The target was an antibiotic biosynthesis monooxygenase from an unclassified member of the Leptolyngbyaceae.

Target sequence: MKRSAVEFKVAFKVASAIIASMPGYISHELRRCVETANRYVLLVRWQKLEDHTVGFRRSPQYQEWRSLSHYFYEPFPVVEHYEVVFARYQAGAWQRAKM

Starting binder sequence: NVVYIRFQLKGSRPSAIAKDEAEAKRIAEQFVRNAANFKSPRESAKQRLERVLRELKIVLAESTDPEERRKARIFIGAAERELRKQ

Predicted complex (target, then binder):
């Protein structure tokens, strides 16, 4: 188990409360890359794209989030936005996937 | 909508237990200082550190991973020490 990975997870759980407090926030999950050590993807779901790109990104909360999280990253994180094109779930256990 | 943020954590060197704890303490202290030094018109440094400490205690209470719990206690200590300076 990597030293900085455990400290990062503690710090991240604290810092992610900032994101979770924002209007339009739905959920987030952190995934670790199985193939590449110390590589992670944070997935954050928002009701609308603008809740992230305008609401969060222009907020003082975003600046606080950056101040707490940026210490851990190398190189600069890649940020991309995705919409659902289609989704299929196991029959009888539908999750709502809205476009 | 989903926002993907892909990042690479900074590299780390192999560590003995003593070096691991010292490094964790330095990381925790930097994190707490960053929280204390962030300028906000809505929160004092003391108020922010109190909020951070509450969140750290939640991490500790909810975690079932012994290493995560141990590191959370190190972060809590750092936050309490920084609060005493405020």
């Amino acid at each position: 188990m990597k030293r900085s990975a455990v400290e990062f997870k503690v710090a991240f759980k604290v810092a992610s409360a900032i994101i979770a407090s924002m209007p339009g926030y739905i959920s987030h999950e952190l995934r670790r890359c199985v193939e590449t050590a110390n590589r992670y993807v944070l997935l954050v779901r928002w009701q609308k794209l603008e809740d992230h790109t305008v609401g969060f990104r222009r907020s003082p909360q975003y600046q606080e989030w950056r101040s707490l999280s940026h210490y851990f990253y190398e190189p600069f994180p890649v940020v991309e936005h995705y919409e659902v094109v289609f989704a299929r779930y196991q029959a009888g256990a539908w999750q709502r996937a809205k476009m | 909508n989903v926002v993907y943020i892909r990042f690479q954590l900074k590299g780390s060197r192999p560590s003995a237990i003593a070096k691991d704890e010292a490094e964790a303490k330095r990381i925790a202290e930097q994190f707490v200082r960053n929280a204390a030094n962030f300028k906000s018109p809505r929160e004092s440094a003391k108020q922010r550190l109190e909020r951070v400490l509450r969140e750290l205690k939640i991490v500790l209470a909810e975690s079932t991973d012994p290493e995560e719990r141990r590191k959370a206690r190190i972060f809590i200590g750092a936050a309490e020490r920084e609060l005493r300076k405020q």

Every structure and every effect on binding described here was predicted by computer, and none was measured.

Put simply, isoleucine in place of the binder's Val3, with serine in place of Phe75, made it stick far less tightly in the prediction. Val3 had paired with the target's Val44 backbone, and Phe75, in the binder's third helix, had covered target Glu7, Val10 and Ala11. The variant could not be placed reliably. Losing the aromatic ring was a plausible cause, though neither substitution was tested alone.

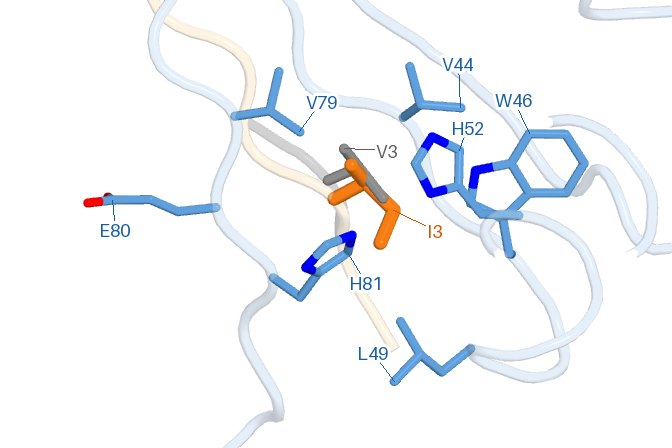
Isoleucine in place of Val3, with the old side chain gray, the new one orange, and target residues including Val44, His52 and His81 blue. Here and below, any dashes link polar atoms that lie close in one sampled model; the text goes by what most predictions agree on, which may be fewer bonds.

Glutamate in place of Leu9, with methionine in place of Arg42, yielded a binder predicted to grip more firmly, and it became the incumbent. On the binder's first strand, Glu9 kept leucine's contacts with target Phe8, Asn38 and Tyr40 but gave up Ala5 and Phe72. Position 42 made no lasting contact either way. The binder's Phe7 and Phe31 newly reached target Phe12 and Phe72, respectively, so the benefit may have been indirect.

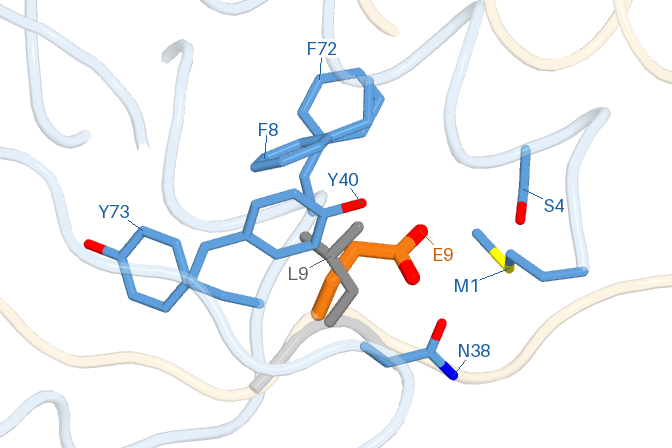
Glutamate in place of Leu9, beside target Phe8, Asn38, Tyr40 and Phe72.

Predicted affinity fell sharply with leucine in place of Asp20 and arginine in place of Asp65, and no dependable complex emerged. In the binder's loops, Asp20 had formed a salt bridge with target Arg3, while Asp65 had grazed target Lys9. Removing negative charge near both basic residues, and putting a positive one beside the lysine, may have been responsible.

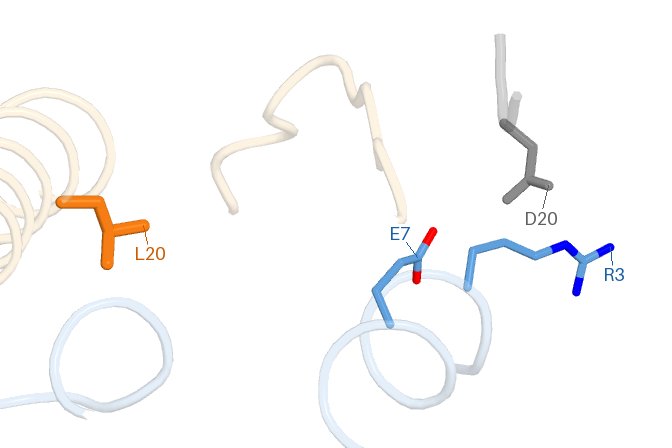
Leucine in place of Asp20, overlaid on the earlier pose near target Arg3 and Glu7.

Against the target, the variant with threonine in place of Ile5 and leucine in place of Ser12 was predicted to outperform the incumbent, and replaced it. The binder shifted: Ile5 had paired with target Leu42, whereas Thr5 lay against target His52. Ser12 had only skimmed the surface, but Leu12 nestled among target Phe8, Tyr40 and Phe72 and hydrogen-bonded to the Asn38 backbone, much as Leu9 once had. The strand seemed to have slid along the target, with a hydrophobic side chain refilling that aromatic site, although the credit belonged to the pair.

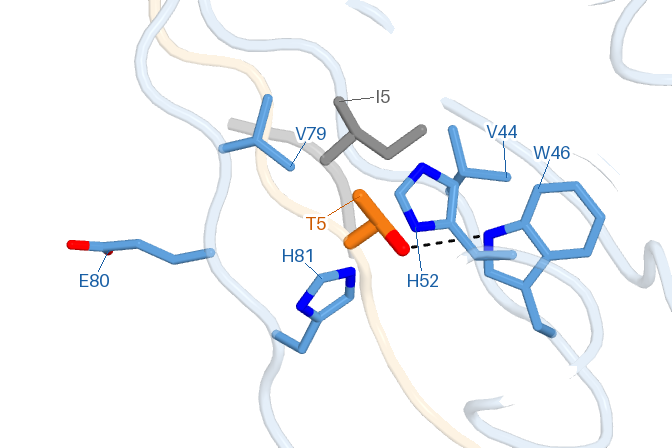
Threonine in place of Ile5, with the old binder overlaid on the new pose near target Val44, Trp46, His52 and His81.

The variant with histidine in place of Thr5 and aspartate in place of Glu9 engaged the target about as strongly as the incumbent in the model, and was not kept. His5 exchanged target His52 for Leu43 and Tyr82. Glu9 had been left with little contact after the shift, and Asp9 made a backbone hydrogen bond to target Arg39, with no net benefit.

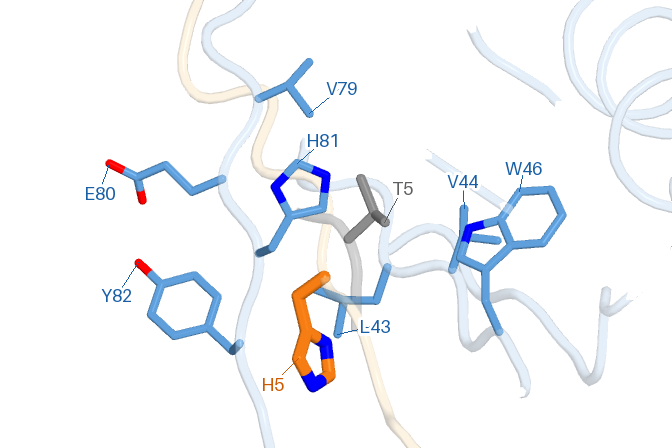
Histidine in place of Thr5, near target Leu43, His81 and Tyr82.

What tyrosine in place of Ser15 and phenylalanine in place of Val59 produced was weaker predicted binding. Tyr15 leaned on target Tyr71, where serine had made a backbone hydrogen bond. Phe59, in the second helix, added target Val10 to its Lys13 contact. However, the binder's Arg13 lost its hold on target Tyr71, and its Glu68 lost a salt bridge to target Lys13, suggesting that the rings displaced useful neighbors.

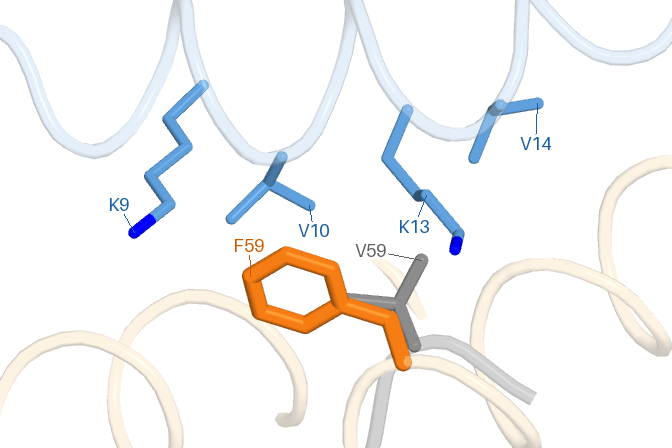
Phenylalanine in place of Val59, beside target Val10 and Lys13.

Put simply, serine in place of Asn1 and valine in place of Arg6 left the binder predicted to stick about as before, so the incumbent stayed. Ser1 bonded to the backbone of target Lys48 as well as Gln47. Val6 gave up arginine's salt bridge to target Glu80 but paired with that residue's backbone and touched target Leu43 and Tyr82. Backbone pairing may have made up for the lost charge.

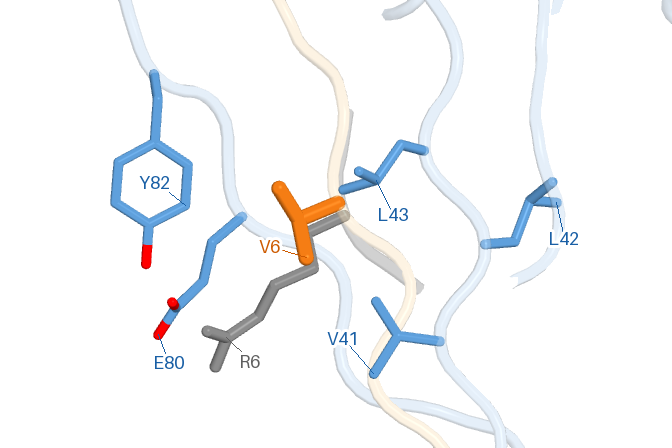
Valine in place of Arg6, near target Leu43, Glu80 and Tyr82.

Tryptophan in place of Phe75 yielded a binder expected to grip less firmly than the incumbent. The larger ring touched the same target residues, Glu7, Val10 and Ala11, but the binder's Ala24 lost target Glu7 and its Phe31 lost target Phe72. The extra bulk probably nudged the first helix away.

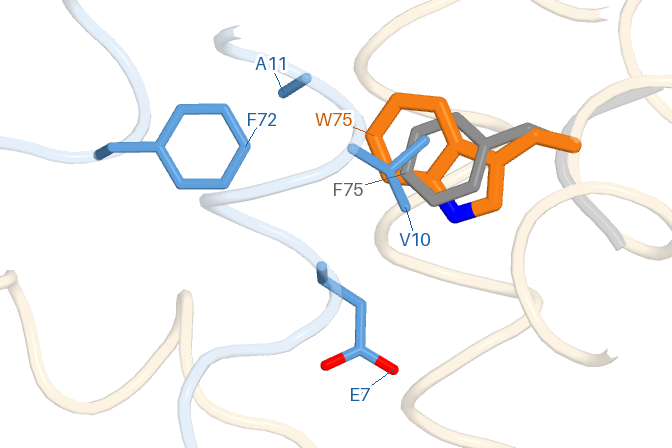
Tryptophan in place of Phe75, against target Glu7, Val10 and Ala11.

Predicted affinity dropped steeply with glutamate in place of Leu56, leaving no trustworthy binding arrangement. Leucine, in the binder's second helix, had rested against target Val14. A carboxylate is costly to bury against such a nonpolar surface, and it may also have disturbed the binder's own helix packing.

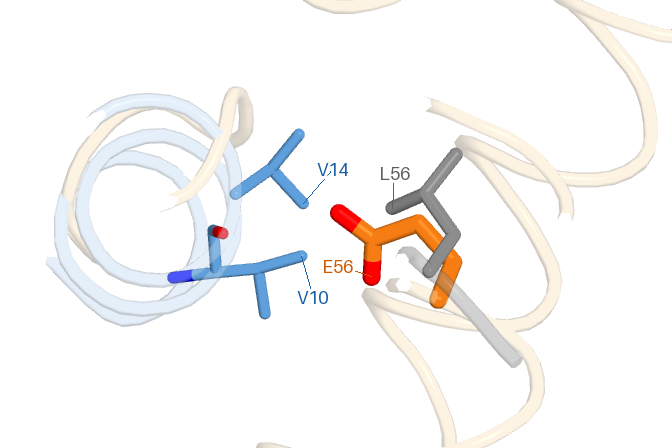
Glutamate in place of Leu56, overlaid on the earlier pose near target Val10 and Val14.

Against the target, the variant with isoleucine in place of Glu9 performed better in the prediction and became the incumbent. Glutamate had only brushed target Arg39 and Tyr40. Isoleucine settled among target Phe12, Tyr40 and Tyr73 and paired with the Tyr40 backbone, while the binder's Thr5 and Gly11 gained hydrogen bonds to target His81 and Glu74, respectively. A branched hydrophobic residue suits both a strand and an aromatic pocket. The earlier glutamate gain had come in a different pose and alongside another substitution.

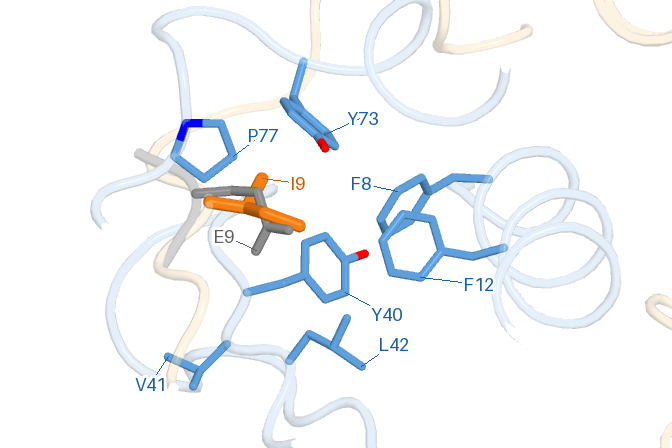
Isoleucine in place of Glu9, among target Phe12, Tyr40 and Tyr73.

The variant with serine in place of Val3 and methionine in place of Ala72 was computed to engage the target less strongly than the incumbent. Ser3 kept the pairing with target Trp46 and added a hydrogen bond to Leu49, but lost valine's contacts with target Lys48 and His81. Met72, in the third helix, reached target Val10 more fully. The binder's Ile9 also lost target Phe12, so looser strand packing may have outweighed the additions.

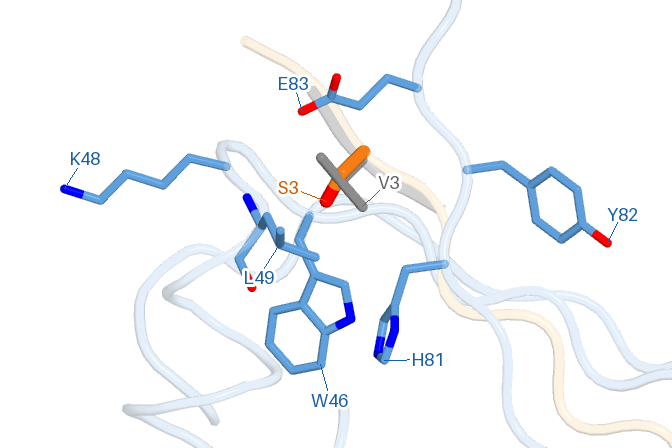
Serine in place of Val3, near target Trp46, Lys48, Leu49 and His81.

What aspartate in place of Glu23 and leucine in place of Val52 produced was essentially unaltered predicted binding, and neither was kept. Position 23, in the first helix, made no steady contact with either acid. Leu52, in the second, met target Val14 as valine had, so the extra carbon apparently added little.

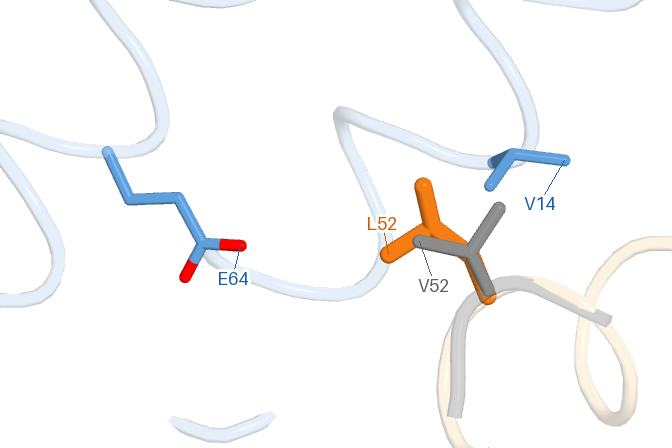
Leucine in place of Val52, with target Val14 and Glu64.

Put simply, valine in place of Glu55 made the binder stick about as before in the model, and the incumbent stood. Both side chains touched target Val14 and Ala17 from the second helix, suggesting that the charge contributed little there.

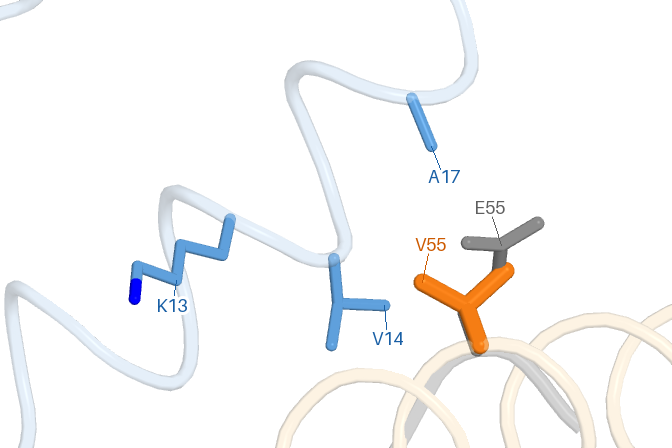
Valine in place of Glu55, beside target Lys13, Val14 and Ala17.

Threonine in place of Phe31, with leucine in place of Phe75, yielded a binder predicted to grip far less firmly. From the first helix, Phe31 had spanned target Ala11, Val14, Leu68 and Phe72, whereas threonine scarcely reached Tyr71 and Phe72. Leu75 kept only target Val10. Shrinking both rings probably left the target's helical face poorly covered, though their separate shares were unknown.

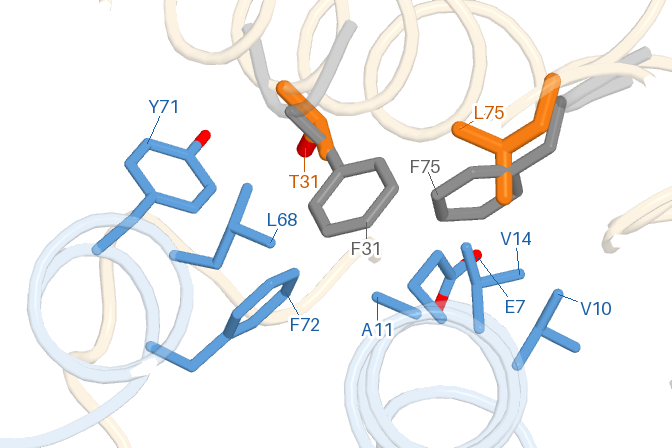
Threonine in place of Phe31 and leucine in place of Phe75, facing target Val10, Ala11, Val14, Leu68 and Phe72.

Predicted affinity stayed about the same with leucine in place of Ile17 and threonine in place of Val52, and the incumbent remained. In its loop, Leu17 traded target Ser4 for Arg3, Ala5 and Asn38, and the binder's Glu23 gained a salt bridge to target Arg3. Thr52 largely withdrew from target Val14, and the binder's Arg48 lost its bridge to target Glu64. Gains and losses may have cancelled.

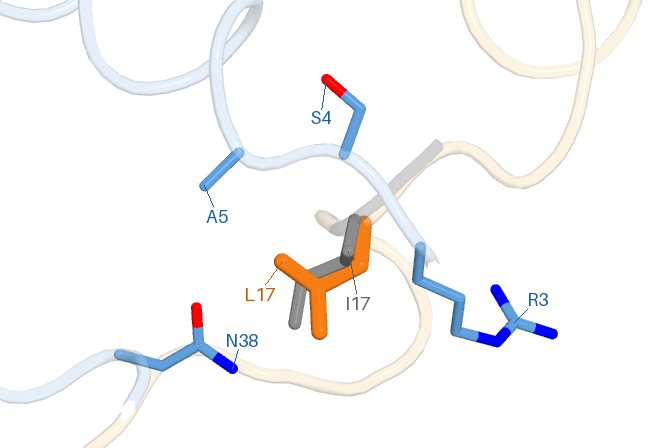
Leucine in place of Ile17, near target Arg3, Ser4, Ala5 and Asn38.

Against the target, the variant with aspartate in place of Phe7 and isoleucine in place of Ala18 was predicted to perform far worse than the incumbent. Asp7 kept the strand pairing with target Leu42 but lost Val44, while Ile18, in a loop, gained fuller contact with target Glu7. A charge set between the target's nonpolar Leu42 and Val79 was the likelier culprit, though it was not isolated.

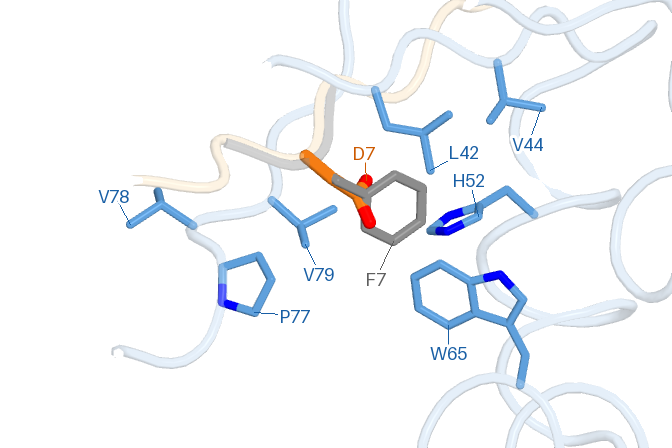
Aspartate in place of Phe7, near target Leu42, Val44 and Val79.

The best design overall carried threonine in place of Ile5, isoleucine in place of Leu9, leucine in place of Ser12 and methionine in place of Arg42. Its modelled interface was confident, and it was predicted to bind far better than the starting design.

Final binder sequence: NVVYTRFQIKGLRPSAIAKDEAEAKRIAEQFVRNAANFKSPMESAKQRLERVLRELKIVLAESTDPEERRKARIFIGAAERELRKQ

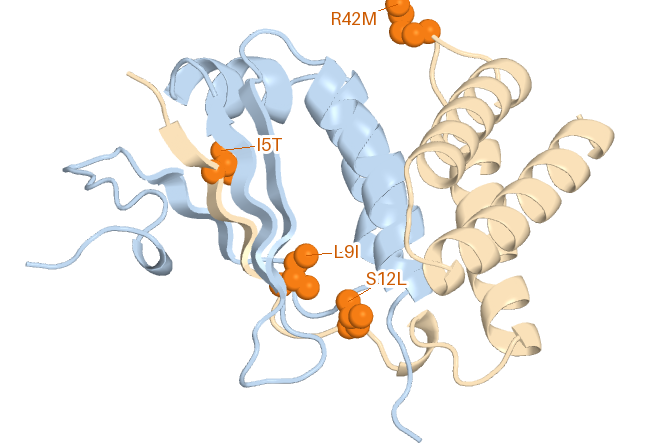
The whole final complex, with the target pale blue, the binder pale orange and side chains differing from the start as orange spheres.

The predictions favored a binder whose first strand paired with the target's strands on both sides, along Tyr40 to Trp46 and Val78 to Tyr82. They favored hydrophobic side chains along it and just beyond: the binder's Val3 by target Leu49 and His81, Phe7 against target Leu42 and Val44, Ile9 by target Phe12 and Tyr73, and Leu12 by target Phe8 and Tyr40. On the target's helices, they favored phenylalanine at binder positions 31 and 75 and leucine at 56, covering target Val10, Ala11 and Val14. Acidic binder residues at 65 and 68 complemented target Lys9 and Lys13, while binder positions 1, 6, 17, 23, 52 and 55 tolerated the substitutions tried. The changes to avoid, with the caution that most were tested in pairs, were charges at nonpolar sites such as binder positions 7 and 56, smaller side chains at 3, 31 and 75, bulkier rings at 15, 59 and 75, and removal of the aspartates at 20 and 65.